The starting design is a 90-residue helical minibinder that lays its first helix across its target, a DUF5615 family PIN-like protein from Microbulbifer. All structures and outcomes here are computed, with the effect of each edit inferred from a predicted complex rather than measured.

Target sequence: MLLLDENLSYKLAPRLNDIYPGIIAARTAGLLGKKDSDVWKYATENNLTIVTKDGEDMKDLQRRFGHPPKIIILTLGNCRISAIENQLRNRQAETATFLDNERRPYLAI

Starting binder: MSKRKAMQYVINLMQSLAQYAVYTIGDESLFRVMYEKVEEVREAHRRGELTREELEEAFREHLERLRGHMSEEMLERYERLAEEAYRRLS

In silico complex, binder last:
């Protein structure tokens, strides 16, 4: 189950709900303005995979606190919401395989 | 999937349904009612106090709040996902 980082548009959640049922935006999880450690704890406790554009920050957290949670790193630069949506749709099979993997700490797409 | 993770999966589905109320329907007061229930259920699960029957009832209530707002096909999809998770609790 995916958790969209606060730096991603919350509008992605309803747009991707057809292929990622249960996708959660940080805004509706009460995580806006929370520390990265609080977000990390929330994702761990709720068995969520974090989707982020801030791969270096999230890798640093993962080194310090371990996994789970797993992370999905979007390697797209500054781009429109539709480009992010299309990437997650186009990579759905790879993402699904990654979500089922208990050993992989992150996926870059 | 462990029994604990299966319950967490259904709780996350409930939060996704609450999110649908605000971001798709645009109804903030419906969102708050549904999200308060998600928080209650999540806390009970964290304490080890959530029963399967309580979770099934809470999830069903979330679906009923969205009936007429969410398509029947999406409601059925959520029901099937929850039923798969419940089978792991047996």
């Amino acid at each position: 189950m995916l958790l969209l980082d606060e730096n991603l548009s919350y509008k992605l959640a309803p747009r991707l709900n057809d292929i990622y049922p249960g996708i959660i935006a940080a805004r509706t999880a009460g995580l806006l303005g929370k520390k990265d450690s609080d977000v990390w704890k929330y994702a761990t406790e709720n068995n969520l995979t974090i989707v982020t554009k801030d791969g270096e920050d999230m890798k640093d957290l993962q080194r310090r606190f371990g996994h789970p949670p797993k992370i999905i790193i979007l390697t797209l630069g500054n781009c429109r919401i539709s480009a992010i949506e299309n990437q997650l749709r186009n990579r759905q099979a790879e993402t699904a395989t990654f979500l089922d993997n208990e050993r992989r700490p992150y996926l870059a797409i | 999937m462990s029994k604990r993770k299966a319950m967490q999966y259904v709780i996350n589905l409930m939060q996704s349904l609450a999110q649908y109320a605000v971001y798709t329907i645009g109804d903030e007061s419906l969102f708050r009612v549904m999200y308060e229930k998600v928080e209650e259920v999540r806390e009970a699960h964290r304490r080890g106090e959530l029963t399967r029957e309580e979770l099934e009832e809470a999830f069903r209530e979330h679906l009923e709040r969205l009936r007429g707002h969410m398509s029947e096909e999406m409601l059925e999809r959520y029901e099937r996902l929850a039923e798969e998770a419940y089978r792991r609790l047996s």

Along binder helix 1, Q8 and N12 hydrogen-bond to target N46, Y9 and L13 rest against target M1, and Q19 bonds to target T28 and the backbone of target I23 and A25. Farther along, binder Y23 covers target Y10, P14, R27 and T28. Helix 2 adds contacts with target T28 and N46, while helix 4 meets target N17, D18 and P21.

Problem: In what direction, if any, would the binder edits V22->R and R42->N move binding to the target?

Solution: Downward, by prediction. Binder V22 only grazes target T28, but R42, on helix 2, lies against target N46 and hydrogen-bonds to it. The variant cannot be placed reliably. Asparagine may be too short to replace that arginine, though the new charge at 22 could also matter. The starting design remains the current lead.

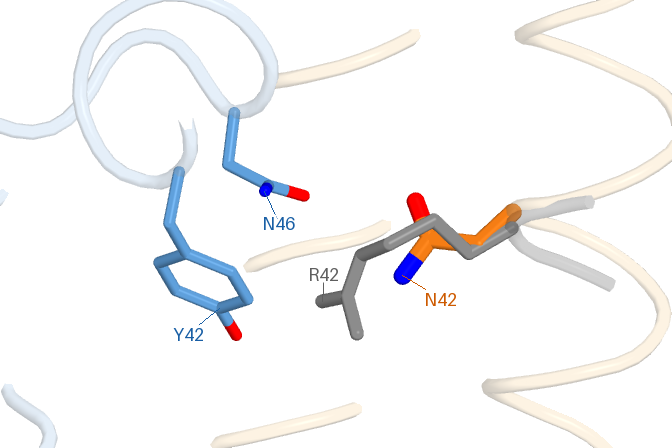
Binder edit R42->N beside target Y42 and N46, with the old side chain gray, the new one orange and target residues blue. In every panel, a dashed line is a polar contact in that particular model; some don't hold up in repeat predictions, and the text doesn't count them.

Problem: Does pairing N12->P with Y35->A favor or disfavor binding?

Solution: It disfavors predicted binding, so neither edit stays. Binder N12 nestles against target M1 and I24 and bonds to the N46 backbone, while binder Y35 skims target T28, A29 and G30. No dependable pose emerges afterward. Proline removes the amide and may distort helix 1, but this trial cannot separate that from losing the ring at 35.

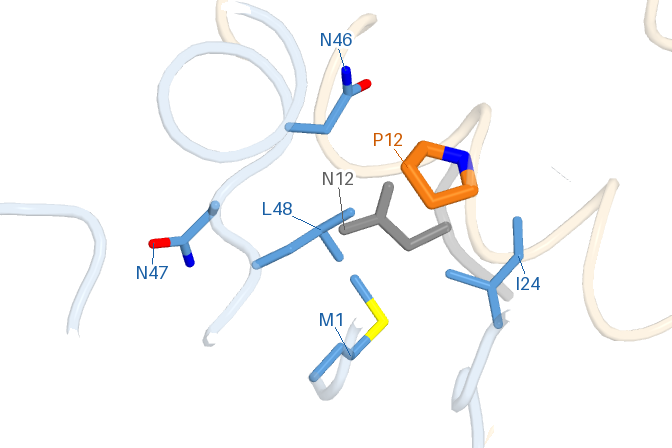
Binder edit N12->P among target M1, I24, N46, N47 and L48.

Problem: Do Q8->N and Q19->E impair binding to the target?

Solution: Yes, modelled binding is impaired, and the starting design stands. Binder Q8 bonds to target N46, and Q19 to target I23, A25 and T28, but the variant's placement is uncertain. Asparagine shortens the reach at 8, and charged glutamate cannot donate hydrogen bonds as glutamine does. Either could be responsible.

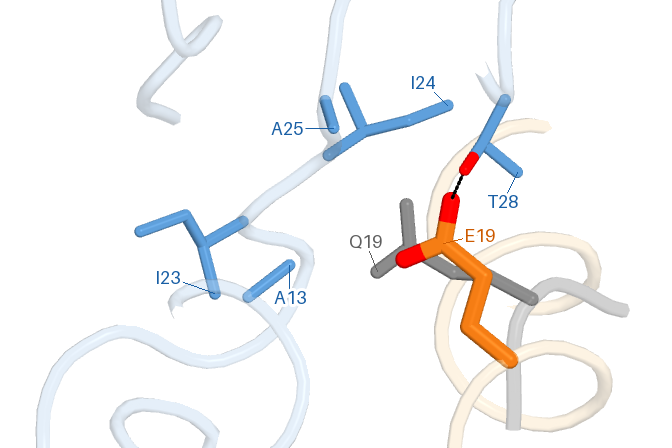
Binder edit Q19->E with target A13, I23, I24, A25 and T28.

Problem: If Y35->F and S90->D were made, would binding suffer?

Solution: No, it is predicted to improve, and both edits enter the current lead. Without its hydroxyl, binder residue 35 brushes only target T28. The binder's terminal residue 90 makes no lasting contact in either form. Elsewhere, binder K5 picks up target N47, and binder S16 loses a hydrogen bond to target N17. These small shifts do not clearly explain the gain.

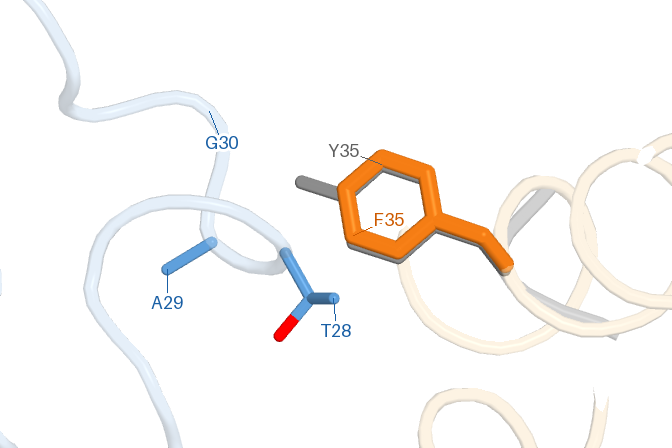
Binder edit Y35->F near target T28, A29 and G30.

Problem: Can you tell whether Y23->V damages the interface?

Solution: It likely benefits binding, and by a large predicted margin. In the current lead, binder Y23 presses on target Y10, P14 and T28, and valine keeps the Y10 and P14 contacts. Binder F35 also settles onto target A29, and binder R77 gains a bond to the target N17 backbone. A compact hydrophobic group may fit this tyrosine and proline patch better, letting the neighboring helices seat themselves. V23 is carried forward.

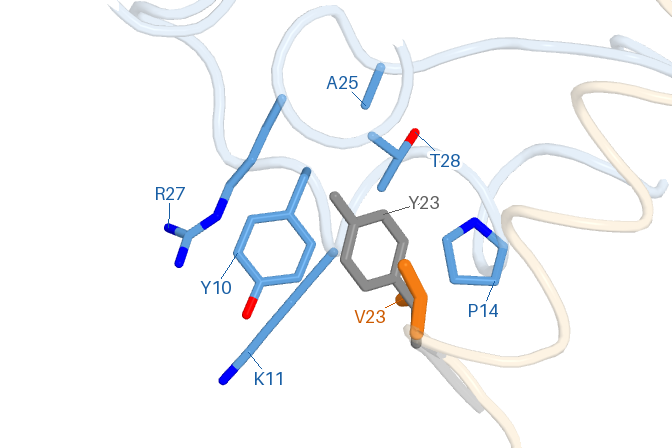
Binder edit Y23->V facing target Y10, K11, P14, A25, R27 and T28.

Problem: What is the call on M74->T: keep, cut, or indifferent?

Solution: Indifferent; computed binding is about flat. Binder M74, on helix 4, only just reaches target N17, and the shorter threonine has no consistent partner. Such a faint contact apparently contributes little. The current lead retains M74.

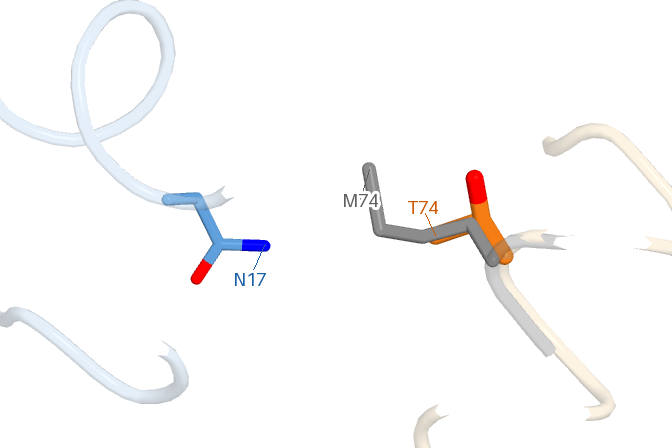
Binder edit M74->T near target N17.

Problem: Which way, if any, would F31->M move binding?

Solution: Sharply downward in the prediction, so F31 stays. This helix 2 ring rests on target T28, whereas methionine finds no stable contact. Binder F35 also leaves target A29, and binder R77 loses contacts with target N17 and D18. New packing against target A25, P14 and Y42 does not compensate. The rigid ring probably provides support that a flexible chain cannot, even a hydrophobic one.

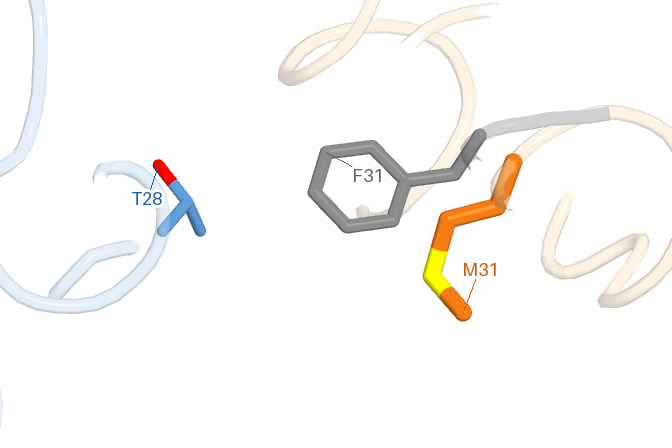
Binder edit F31->M beside target T28.

Problem: Does Y78->W favor or disfavor binding?

Solution: It is predicted to do neither. Binder Y78, on helix 4, hydrogen-bonds to target N17. Tryptophan leans against that residue instead, while binder S16 gains a bond to the backbone of target I23. The exchange seems roughly even, and the current lead keeps tyrosine.

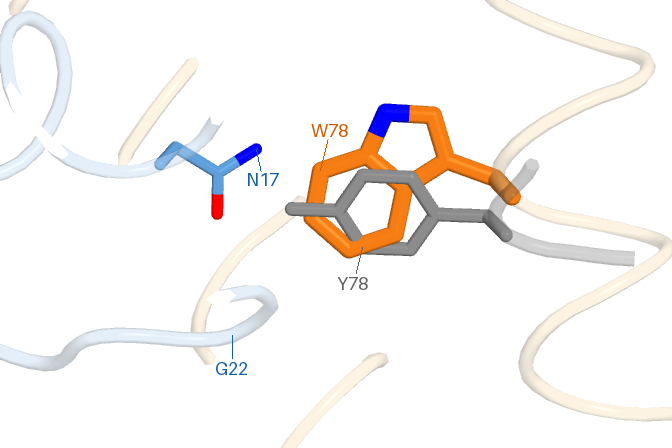
Binder edit Y78->W with target N17 and G22.

Problem: Do S16->Q and F35->E impair binding?

Solution: Yes, predicted binding is severely impaired, and both are dropped. Binder S16 sits against target G22, and binder F35 against target A29. The variant has no trustworthy pose. Glutamine may crowd the close approach to glycine, and glutamate puts a charge where a ring meets a methyl group, but neither effect is isolated.

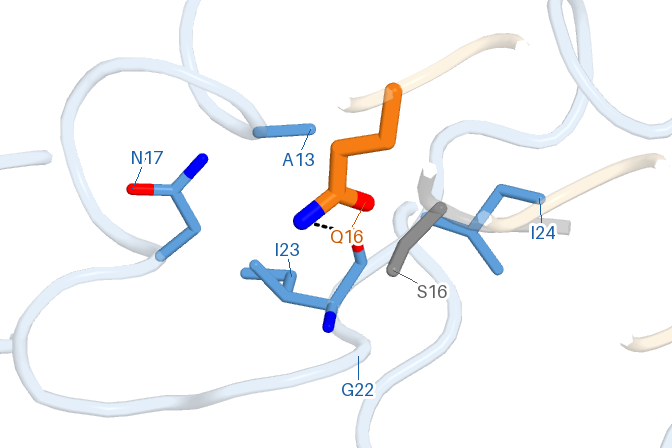
Binder edit S16->Q among target A13, N17, G22, I23 and I24.

Problem: If K5->Q and V23->E were made, would binding suffer?

Solution: Yes, it is expected to suffer greatly, leaving the current lead unchanged. Binder K5 lies along target N47, and V23 covers target Y10 and P14. With no reliable arrangement afterward, the new contacts are unknown. A carboxylate on that largely nonpolar patch is a plausible cost, although losing the lysine may contribute.

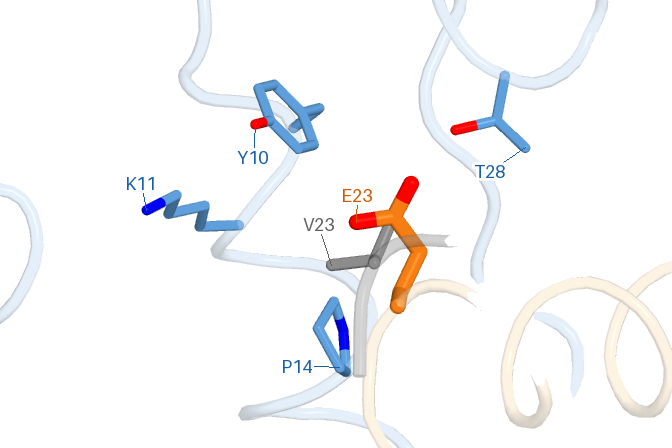
Binder edit V23->E facing target Y10, K11, P14 and T28.

Problem: Would Q19->K together with L81->Y damage the interface?

Solution: Yes, modelled binding suffers badly, and the pair is discarded. Binder Q19 bonds to target T28 and the nearby backbone, while L81, on helix 4, touches target P21. The edited binder cannot be positioned with confidence. Lysine cannot both donate and accept hydrogen bonds like an amide, and tyrosine may be too bulky beside the proline.

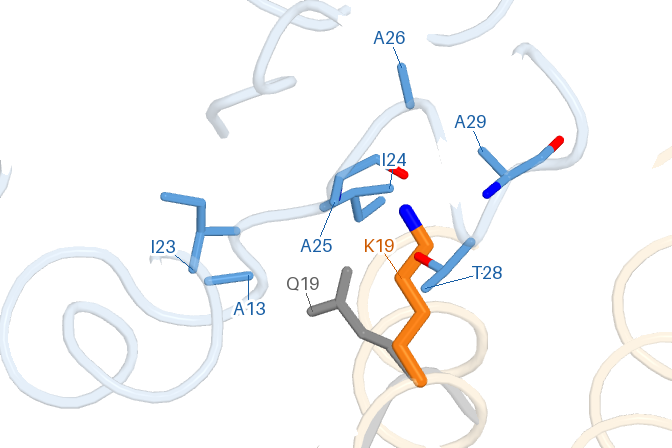
Binder edit Q19->K, laid onto the earlier design's pose, with target A13, I23, I24, A25, A26, T28 and A29.

Problem: Keep, cut, or indifferent on F35->I with R42->D?

Solution: Cut; predicted binding is far worse. Binder F35 contacts target A29, and R42 bonds to target Y42 and N46, yet neither replacement holds on to the target. Binder F31 loses target T28 too, and helix 4 rearranges its contacts. Helix 2 appears to disengage, perhaps because both new side chains have less reach.

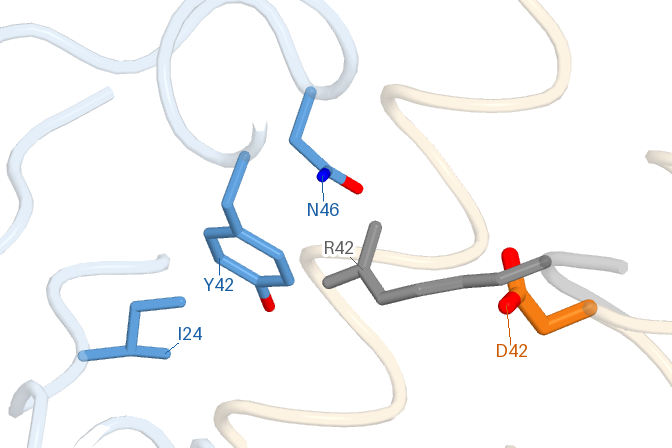
Binder edit R42->D near target I24, Y42 and N46.

Problem: In what direction, if any, would N12->D and V23->A move binding?

Solution: Steeply downward, as computed, so neither is kept. Binder N12 bonds to the target N46 backbone, and V23 meets target Y10 and P14, but the variant settles into no convincing pose. Aspartate lacks the donor a backbone carbonyl would need, and alanine may leave the nonpolar patch underfilled. Their separate costs are unknown.

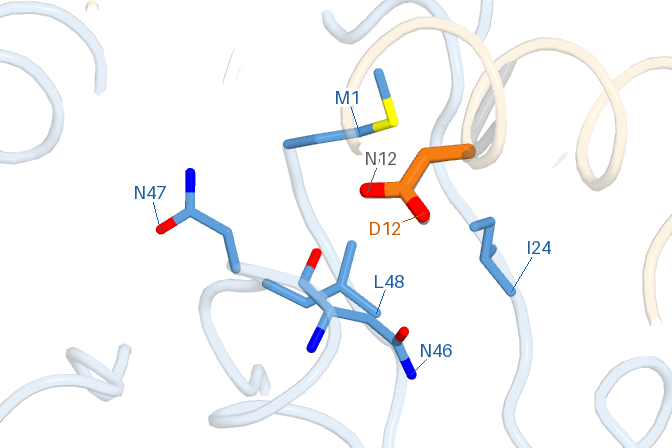
Binder edit N12->D, laid onto the earlier design's pose, with target M1, I24, N46, N47 and L48.

Problem: Does combining Q8->M and Q19->E favor or disfavor binding?

Solution: It strongly disfavors predicted binding, and the current lead stands. Binder M8 touches target N46 and N47 without glutamine's hydrogen bond. Binder E19 still bonds to target A25 and T28 but loses the target I23 backbone, and binder R77 gives up contacts with target N17 and D18. Both trials containing Q19->E fare poorly, which suggests that the amide donor matters, though neither tests it alone.

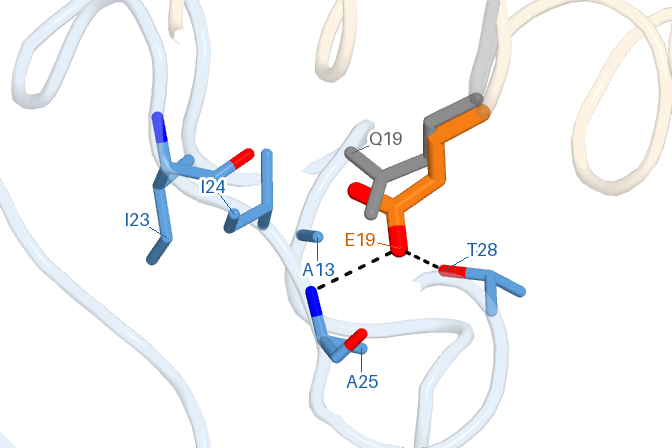
Binder edit Q19->E beside target A13, I23, I24, A25 and T28.

Problem: Do K5->N and Y9->F impair binding?

Solution: No; modelled binding is left essentially intact. Binder F9 rests on target M1 just as tyrosine does, suggesting that the hydroxyl is dispensable. At binder position 5, the shorter asparagine reduces contact with target N47 to a graze. With no clear gain, the current lead keeps K5 and Y9.

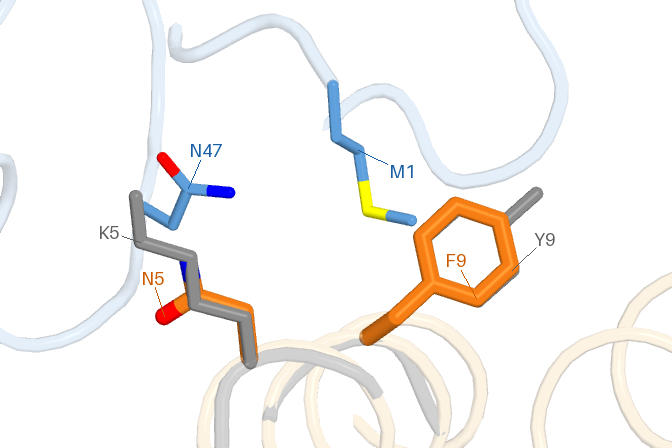
Binder edits Y9->F and K5->N with target M1 and N47.

Problem: If Q8->I and V23->I were made, would binding suffer?

Solution: No, it is actually predicted to improve, and both edits are kept. Binder I8 gives up the hydrogen bond to target N46 but still lies against it. Binder I23 retains target Y10 and P14, and its extra carbon brings target T28 within reach. Isoleucine may fill this patch more fully than valine without tyrosine's bulk, although the gain could come from either position.

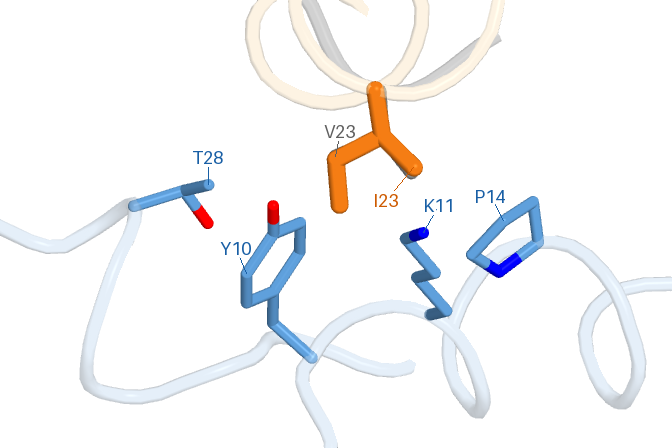
Binder edit V23->I facing target Y10, K11, P14 and T28.

The best design overall carries Q8->I, Y23->I, Y35->F and S90->D. Its interface is modelled with confidence, and its predicted binding is far better than the starting design's.

Final binder: MSKRKAMIYVINLMQSLAQYAVITIGDESLFRVMFEKVEEVREAHRRGELTREELEEAFREHLERLRGHMSEEMLERYERLAEEAYRRLD

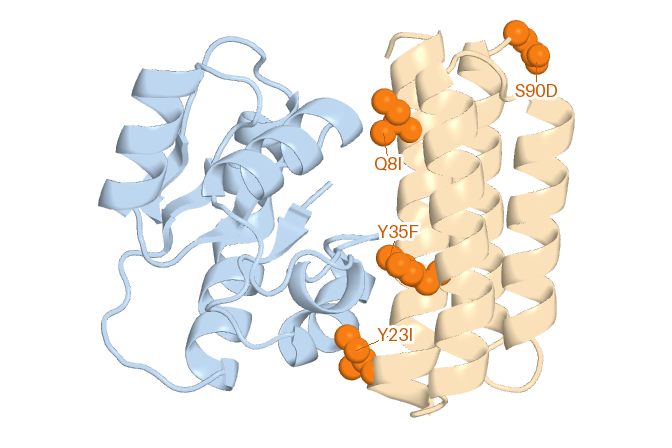
The whole final complex, with the target pale blue, the binder pale orange and side chains that differ from the start as orange spheres.

Against this target, the predictions favor a first helix that combines neutral amides with compact hydrophobic packing. Binder N12, Q15 and Q19 bond to the target backbone, while a medium-sized branched residue at binder position 23, valine or isoleucine, covers target Y10 and P14. A small S16 sits against target G22. Binder position 8 can manage without its hydrogen bond, and positions 5, 9, 74 and 78 tolerate the replacements tried.

Beside that helix, the favored binder has phenylalanines at 31 and 35 for target T28 and A29, a long R42 reaching target Y42 and N46, and R77 and L81 around target P21. The clearest thing to avoid is trading the F31 ring for methionine. Paired edits also argue, less directly, against charge at binder positions 12, 19, 23 and 35, proline at 12, alanine at 23, extra bulk at 16 or 81, and short side chains at 42.